# Reshaping a nanobody against a DUF596 protein

The target was a DUF596 domain-containing protein from Enterobacterales: MLTEQQYMERKDTLEGLSMGNLWKNIDPDSVDGRKTLSFDEEKDIFLWFLHQLLSDGTARLASNDVFLPGTVEEQINNFKNVFPKNQDEMDAGAFDGYWFLTEKCPGGIVWIHEDGYQDWT

The starting binder was a 118-residue nanobody: QWQLVESGGGLVQAGGSLRLSCTASGFISRHIPMGWYRQTAGNEREWVAFILSDGSTYYADSVKGRFTISRDNAKNTVYLQMNSLKPEDTAVYYCATLSSAAVRPSSWGQGTPVTVSS

In silico complex, binder last:
């Protein structure tokens, strides 16, 4: 998993971006997009990162202008249950991370700022 | 909700160039992924090019190297520069937003027809 330093750096640099960008930037050792992890390893780090963002209040998940119901654990489990099984499904016939833009994705990220401003992606 | 207006289509000779524009009216976040699709009669709409919230771009294999997508956030506009056009590029081109959190526009833009003659 990411160190606390790596988490904080990614939280700062990825703020305001959509899920697909988070997914592509999750490998801590990646240089120039070079993959160093298996799909399942990337999935585990991604879901962990998402869990941390939701748990510390940095972000919420929403779909169709409505915040998703349930606890953070319930929302993460919903993602686990429908998450692509491999890179082909993640590409969804287009490009790496396109799955997050399809109707199969349970929701998108909303970045919550200290002043109450929200970035909906 | 956003409304999208495509423009820039027309008739062009093979080997020529066109620049399509997609302007969003209303409020739009510069972080919303946007892209272009195209459709020929009797076929499914196919993706052409996307620009993600961080500015990274993706292209279908059939257009890679010939088409370039770009975004001008100051003008709320996404462009598709189409070079080295071929007759098989003939289609109606549609712009779309690809939000996962916000409600998506209920309809595509109206589309802009492109005809490439041999």
């Amino acid at each position: 998993m990411l160190t606390e330093q790596q988490y904080m750096e990614r939280k700062d640099t990825l703020e305001g971006l959509s899920m697909g960008n988070l997914w592509k930037n999750i490998d801590p050792d990646s240089v120039d997009g070079r993959k160093t992890l298996s799909f399942d390893e990337e999935k585990d780090i991604f879901l962990w990162f998402l869990h941390q963002l939701l748990s510390d209040g940095t972000a919420r998940l929403a779909s169709n202008d409505v915040f998703l119901p349930g606890t953070v654990e319930e929302q993460i489990n919903n993602f686990k249950n429908v998450f692509p099984k491999n890179q082909d499904e993640m590409d969804a016939g287009a490009f790496d991370g396109y799955w997050f833009l399809t109707e199969k994705c349970p929701g998108g990220i909303v970045w919550i700022h200290e002043d109450g401003y929200q970035d909906w992606t | 909700q956003w409304q999208l207006v495509e423009s820039g289509g027309g008739l062009v000779q093979a080997g020529g160039s066109l620049r399509l524009s997609c302007t969003a009216s209303g409020f739009i976040s510069r972080h919303i992924p946007m892209g272009w699709y195209r459709q020929t009669a009797g076929n499914e709409r196919e993706w052409v090019a996307f620009i993600l919230s961080d500015g990274s771009t993706y292209y279908a294999d059939s257009v890679k190297g010939r088409f370039t997508i770009s975004r001008d956030n100051a003008k709320n506009t996404v462009y598709l520069q189409m070079n080295s056009l071929k007759p098989e590029d003939t289609a109606v081109y549609y712009c779309a937003t690809l939000s996962s959190a916000a409600v998506r526009p209920s309809s595509w833009g109206q589309g802009t027809p492109v005809t490439v003659s041999s």

The site combined target helix residues, including Asn21, Tyr98 and Leu101, with loops around Leu17, Asn64 and Phe95 and the chain's end at Trp120 and Thr121. The nanobody met it with its binding loops (CDR1, CDR2 and CDR3) and part of its framework. Numbering runs sequentially along each chain, without an antibody scheme.

All structures and changes in binding were computed, and none was checked by experiment. Each candidate added mutations to the best binder so far, the working design, and was compared with it.

Candidate 1. Ser100His, Ala101Gly and Ala102Pro altered CDR3. Binder Ser100 had hydrogen-bonded to target Phe100, Gly108 and Thr121, Ala101 had nestled against target Ala62, Gly108 and Trp120, and Ala102 had made only glancing contact. The combination was predicted to be severely damaging. No reliable bound structure emerged; added bulk and altered backbone flexibility may have spoiled a close fit.

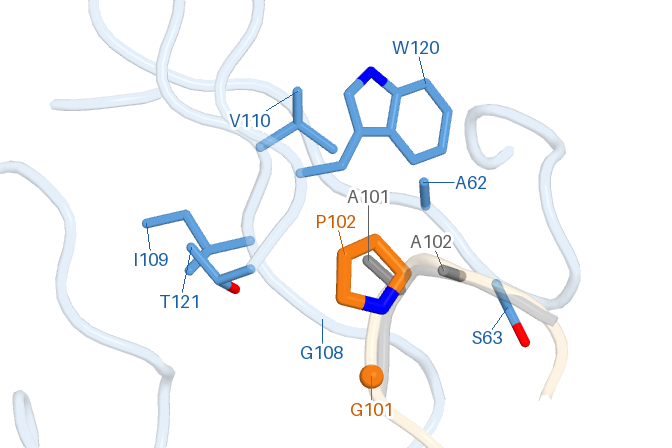
Ala102Pro and Ala101Gly near target Ala62, Gly108 and Trp120, with old side chains gray, new ones orange and target residues blue. The close-ups each come from a single predicted structure, whose polar contacts are dashed; the text goes by what most predictions agree on, which may be fewer bonds.

Candidate 2. Ser53Gly and Ser100Gly removed hydroxyls that had bonded to target Ser18 and Asn21, and to the target Phe100 backbone, respectively. Predicted to be advantageous, the pair entered the working design. Binder Gly53 only grazed the target, while Gly100 kept backbone bonds to target Gly108 and Thr121. Smaller residues may have let the loops settle differently.

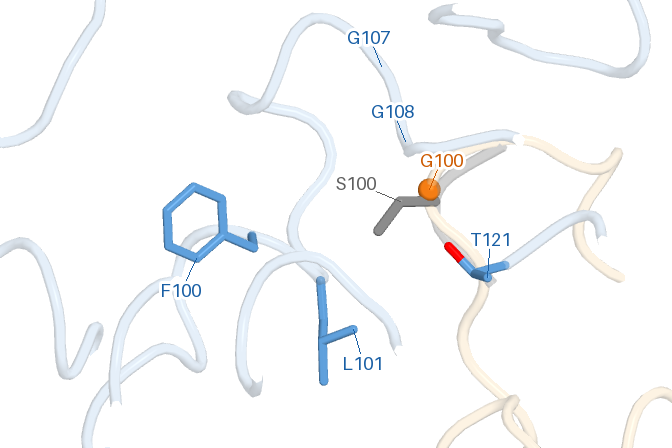
Ser100Gly beside target Phe100, Gly108 and Thr121.

Candidate 3. Ile32Asp, Leu52Trp, Ser56Pro and Val103Ile replaced residues touching, in turn, target Thr121, Asn21 and Phe95, Lys24, and Asn64 and Asp65. The prediction was strongly damaging. The binder could not be placed with confidence, so crowding by tryptophan or strain from proline remained guesses.

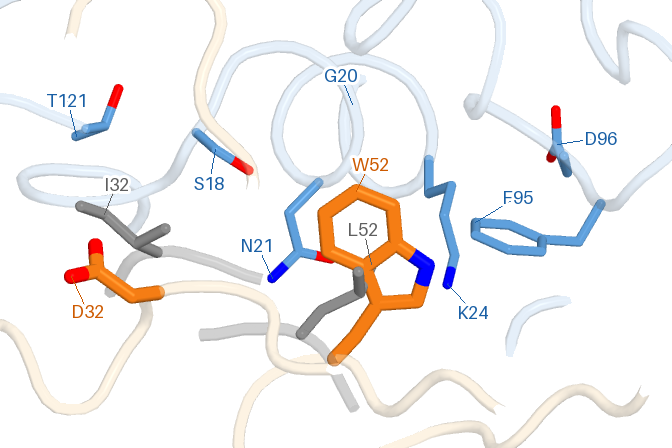
Leu52Trp and Ile32Asp with target Asn21, Phe95 and Thr121.

Candidate 4. Tyr58Asn, Ser99Asn and Pro105Tyr came next. Binder Tyr58 had touched target Lys24 and Phe95, Ser99 had bonded to the target Thr121 backbone, and Pro105 had lacked a lasting partner. This set was predicted to be advantageous and was carried forward. Binder Asn58 still met target Phe95, Tyr105 stayed free, and Asn99 engaged target Leu101 and Thr102. The amide's longer reach may have helped, though it was not tested alone.

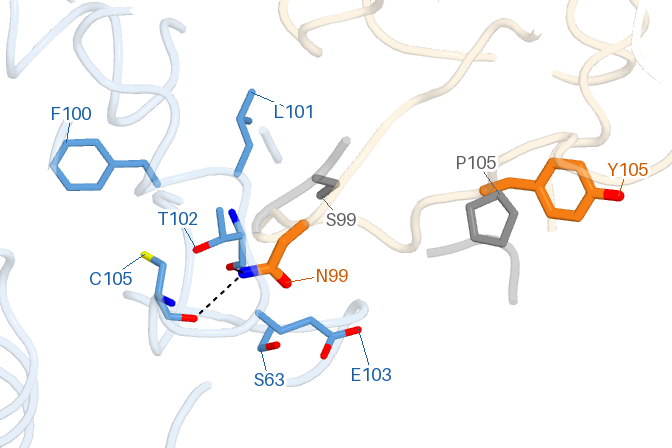
Ser99Asn and Pro105Tyr near target Leu101, Thr102 and Glu103, with the old binder overlaid on the new pose.

Candidate 5. Ser29Asn, Asn58Pro and Asn99Asp changed residues that had, respectively, brushed target Trp120, rested on Phe95, and bonded to Leu101 and Thr102. Together they were predicted to be damaging. Binder Asn29 and Pro58 made similar contacts to before, but Asp99 only lay against target Thr121. Aspartate lacks asparagine's side-chain donor for backbone carbonyls, a plausible cost.

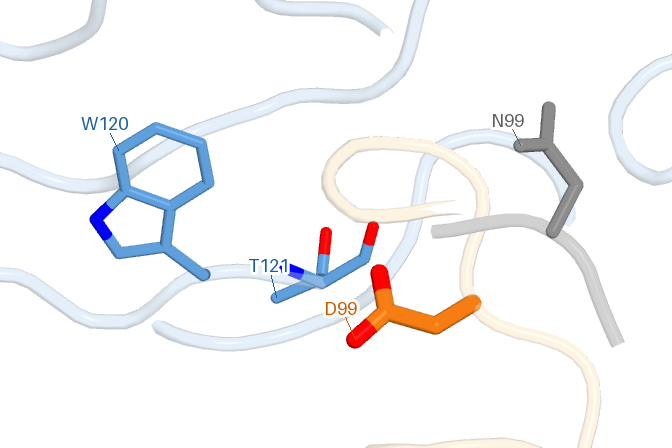
Asn99Asp by target Trp120 and Thr121, with the old binder overlaid on the new pose.

Candidate 6. His31Gly, Leu52His, Asp54Asn and Leu98Phe spanned all three loops. The first three positions had covered target Gly16, Leu17 and Asn21, and the last had touched target Tyr98 and Leu101. The result was predicted to be advantageous and became the working design. Binder Gly31 bonded backbone to backbone with target Ser18, and Asn54 held target Asn21 through both side chain and backbone. Binder His52 and Phe98 met target Phe95 and Leu101, respectively. Closer polar pairing and aromatic packing may both have contributed.

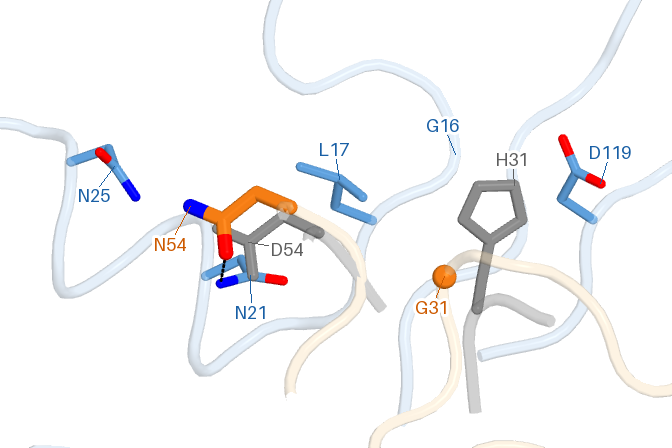
Asp54Asn and His31Gly with target Gly16, Leu17 and Asn21.

Candidate 7. Pro33Ala, Gly53Glu and Asn54Leu replaced a proline skimming target Ser18 and Leu101 and both residues bonded to target Asn21. They were predicted to be highly damaging. Binder Ala33 lost touch, Glu53 bonded to target Ser18 and Asn21, and Leu54 moved to target Leu17. The new bonds apparently could not replace the old arrangement.

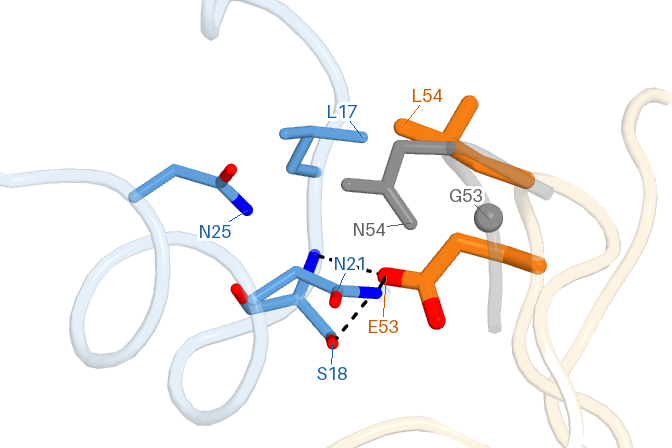
Gly53Glu and Asn54Leu beside target Leu17, Ser18 and Asn21.

Candidate 8. Phe50Trp, His52Asn and Asn54Gln altered CDR2. Binder Phe50 had sat against target Phe95, Tyr98 and Leu101, His52 against target Phe95, and Asn54 against target Asn21. Though chemically modest, the set was predicted to be severely damaging. No dependable complex resulted; perhaps the larger tryptophan and glutamine did not fit.

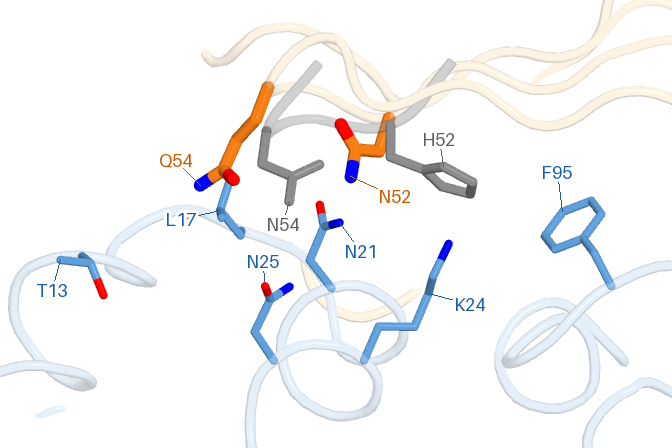
Asn54Gln and His52Asn overlaid on the earlier pose, near target Asn21, Lys24 and Phe95.

Candidate 9. Phe50Tyr and Asn54Leu revisited the contacts with that hydrophobic patch and with target Asn21. A strongly damaging effect was predicted. Binder Tyr50 kept target Phe95 and Leu101 but lost Tyr98, while binder Leu54 again turned to target Leu17. Either a hydroxyl in greasy surroundings or the missing amide could have been responsible.

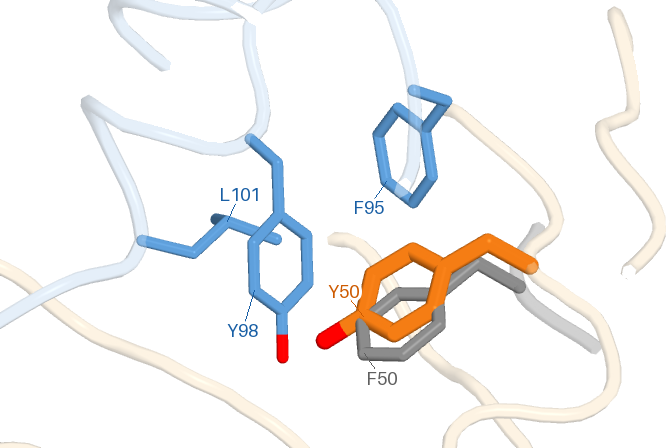
Phe50Tyr among target Phe95, Tyr98 and Leu101.

Candidate 10. Gly31Glu and Ser56Thr changed the glycine bonded to target Ser18 and a serine lightly touching target Asn21 and Lys24. The pair was predicted to be very damaging. Its placement was uncertain, leaving no contacts to explain why, although glutamate might have hindered the close backbone approach.

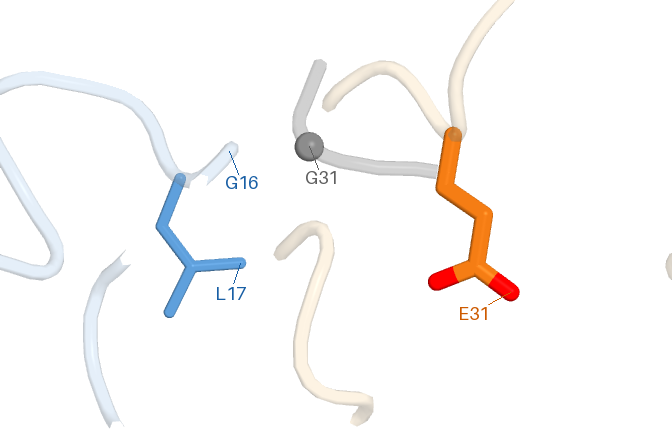
Gly31Glu overlaid on the earlier pose, beside target Gly16 and Leu17.

Candidate 11. Ile32Tyr and Gly100Asn replaced an isoleucine grazing target Trp120 and Thr121 and the glycine bonded to target Gly108 and Thr121. This was predicted to be damaging. Binder Tyr32 found no stable partner, and Asn100 reached target Phe100 and Gly107 but lost the Gly108 bond. Backbone bonds to target Asn21 also vanished, suggesting that extra bulk shifted the binder.

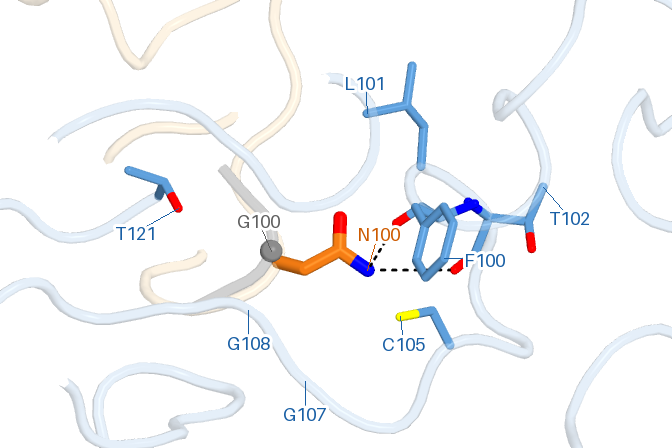
Gly100Asn with target Phe100, Gly107, Gly108 and Thr121.

Candidate 12. Asn54Tyr, Ser56Gln, Asn58Val and Val103Tyr altered CDR2 contacts with target Asn21, Lys24 and Phe95, and a CDR3 contact with target Asn64 and Asp65. The prediction was heavily damaging. Binder Gln56 bonded to target Asn21 and Val58 kept target Phe95, but Tyr54 moved to target Leu17 and Tyr103 lost target Asp65. The rings were possibly too large for these polar spots.

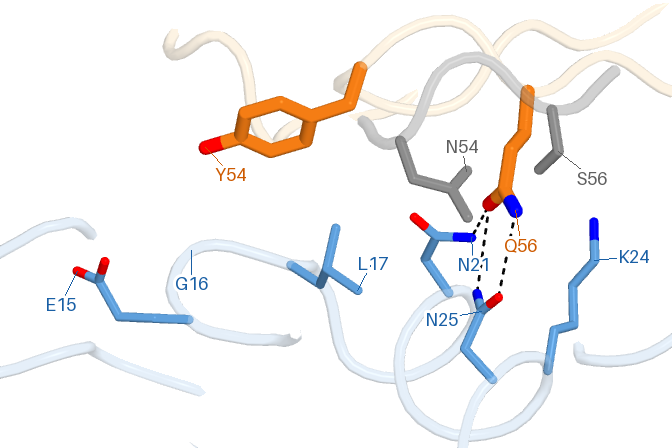
Asn54Tyr and Ser56Gln near target Leu17, Asn21 and Lys24.

Candidate 13. Phe27Met, Asn54Thr, Phe98Arg and Asn99Met changed residues touching, in order, target Tyr117 (faintly), Asn21, Leu101, and Trp120 and Thr121. These were predicted to be severely damaging. Binder Met27 made no lasting contact and Arg98 still met target Leu101. Binder Thr54 and Met99 lost the hydrogen bonds to target Asn21 and Trp120, probably part of the penalty.

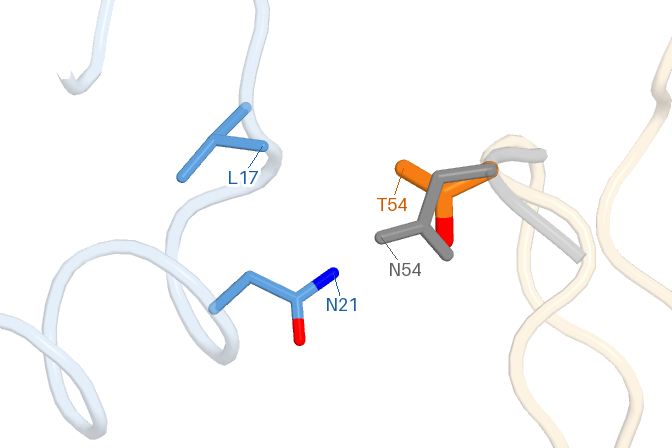
Asn54Thr by target Leu17 and Asn21, with the old binder overlaid on the new pose.

Candidate 14. His52Leu, Gly100Ser and Val103Ser altered the partners of target Phe95, Gly108 and Thr121, and Asn64 and Asp65. The trio was predicted to be tolerated, with no clear gain, so the working design stood. Binder Leu52 moved to target Asn21, while the serines kept their backbone bonds and added bonds to target Phe100 and Asp65. Such additions may merely have repaid the cost of shedding water.

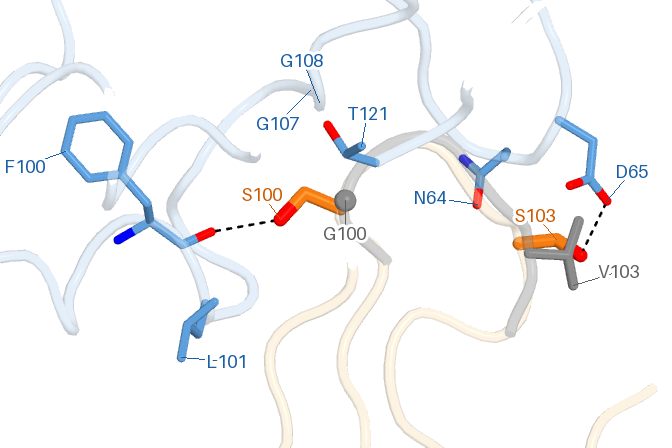
Gly100Ser and Val103Ser with target Asn64, Asp65, Phe100 and Gly108.

Candidate 15. Gly100Ser and Tyr105Pro restored starting residues where glycine had bonded to target Gly108 and Thr121 and tyrosine had come to rest on target Glu103. Both together were predicted to be tolerated, but were not kept. Binder Ser100 preserved the backbone bonds, and Pro105 lost contact. This hinted that candidate 2 owed more to Ser53Gly, and that candidate 4 owed little to Pro105Tyr.

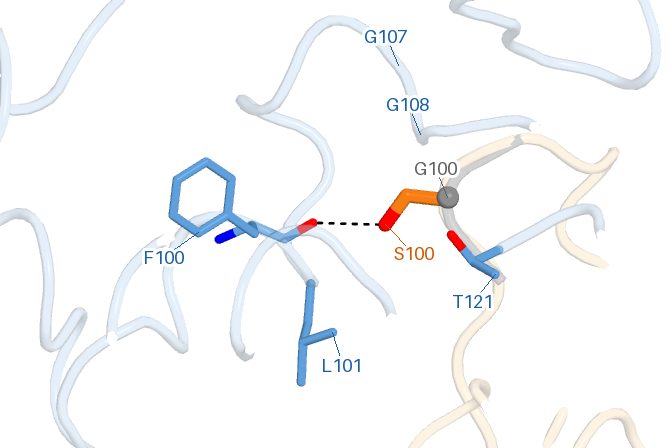
Gly100Ser beside target Phe100, Gly108 and Thr121.

Candidate 16. Phe27Ile, Ser29Tyr and Tyr105Ser changed CDR1 residues skimming target Tyr117, Gly16 and Asp119, plus the partner of target Glu103. The set was predicted to be strongly damaging. Binder Ser105 bonded to target Glu103, but neither new CDR1 residue held contact, and bonds to target Glu15 and Asn21 disappeared elsewhere. Local contacts explained little; CDR1 may have changed shape.

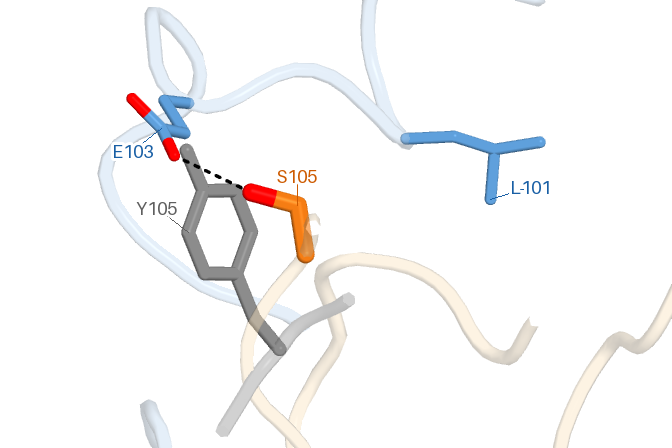
Tyr105Ser near target Leu101 and Glu103, with the old binder overlaid on the new pose.

Candidate 17. Val103Thr and Tyr105Gly replaced the valine against target Asn64 and Asp65 and the tyrosine against target Glu103. Predicted to be tolerated, they left the working design unchanged. Binder Thr103 added hydrogen bonds to the same partners, while Gly105 lost contact. Threonine's valine-like shape probably preserved the fit.

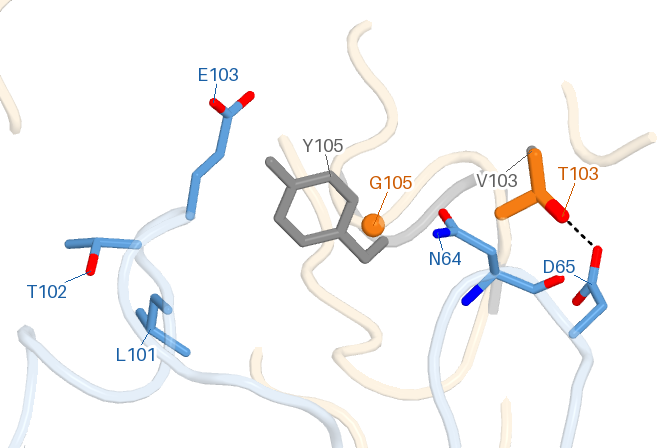
Val103Thr and Tyr105Gly with target Asn64, Asp65 and Glu103.

Candidate 18. Gly53Phe, Asn99His and Ala102Tyr put rings where the binder had bonded to target Asn21, bonded to Trp120, and brushed Asn64 and Asp65, respectively. The predicted effect was severely damaging. No convincing binding geometry emerged, plausibly because these positions lacked room.

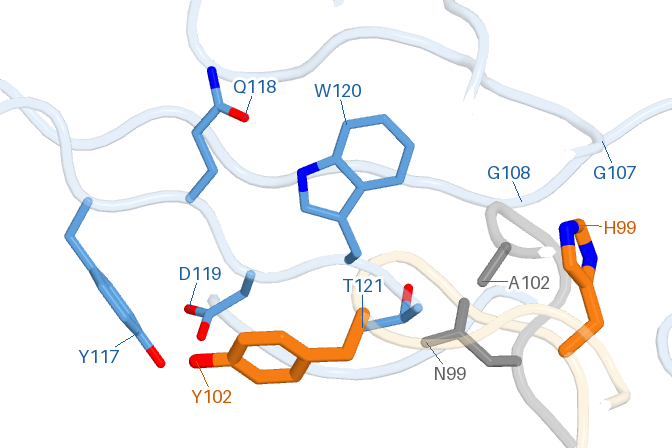
Asn99His and Ala102Tyr overlaid on the earlier pose, near target Asp119, Trp120 and Thr121.

Candidate 19. Gly31His, Asn58Lys and Asn99Ser changed the partners of target Ser18, Phe95, and Trp120 and Thr121. They were predicted to be highly damaging, and the complex could not be modelled reliably. Binder His31 and Ser99 had been accommodated earlier, so suspicion fell partly on Lys58, whose charge might have repelled target Lys24.

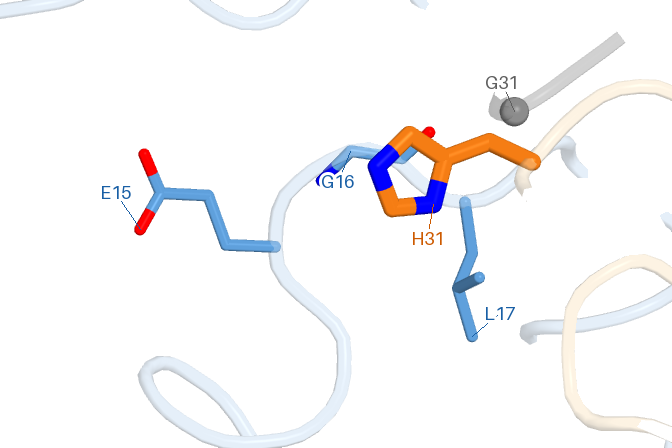
Gly31His beside target Glu15, Gly16 and Leu17.

The best design overall was candidate 6, predicted to bind far better than the start. It carried His31Gly, Leu52His, Ser53Gly, Asp54Asn, Tyr58Asn, Leu98Phe, Ser99Asn, Ser100Gly and Pro105Tyr.

Its sequence was: QWQLVESGGGLVQAGGSLRLSCTASGFISRGIPMGWYRQTAGNEREWVAFIHGNGSTNYADSVKGRFTISRDNAKNTVYLQMNSLKPEDTAVYYCATFNGAAVRYSSWGQGTPVTVSS

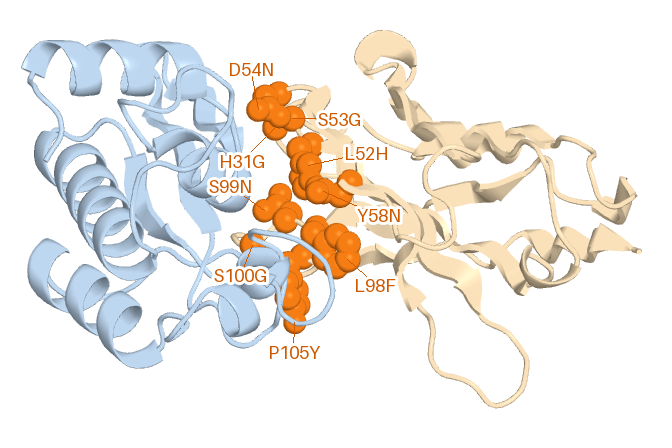
The final complex, with the target pale blue, the binder pale orange and side chains that differ from the start as orange spheres.

The predictions favored a hydrophobic patch flanked by close backbone pairing. Binder Trp47, Phe50, His52 and Phe98 together covered target Phe95, Tyr98 and Leu101, while binder Tyr37 hydrogen-bonded to target Tyr98. On one flank, binder Gly31 paired with target Ser18, and binder Gly53 and Asn54 held target Asn21. On the other, binder Asn99 offered an amide to the target backbone, and small residues at binder positions 100 to 103 fitted against target Asn64, Asp65, Gly108 and Thr121.

There was some freedom in the binder: glycine or serine at 100, valine, threonine or serine at 103, and several choices at 105. The predictions argued against replacing Asn54 or Asn99, altering Phe50, adding charge at 31, 53 or 58, and putting bulky residues at 53 or 100 to 103. Because every candidate combined mutations, these cautions reflect patterns across variants rather than isolated effects.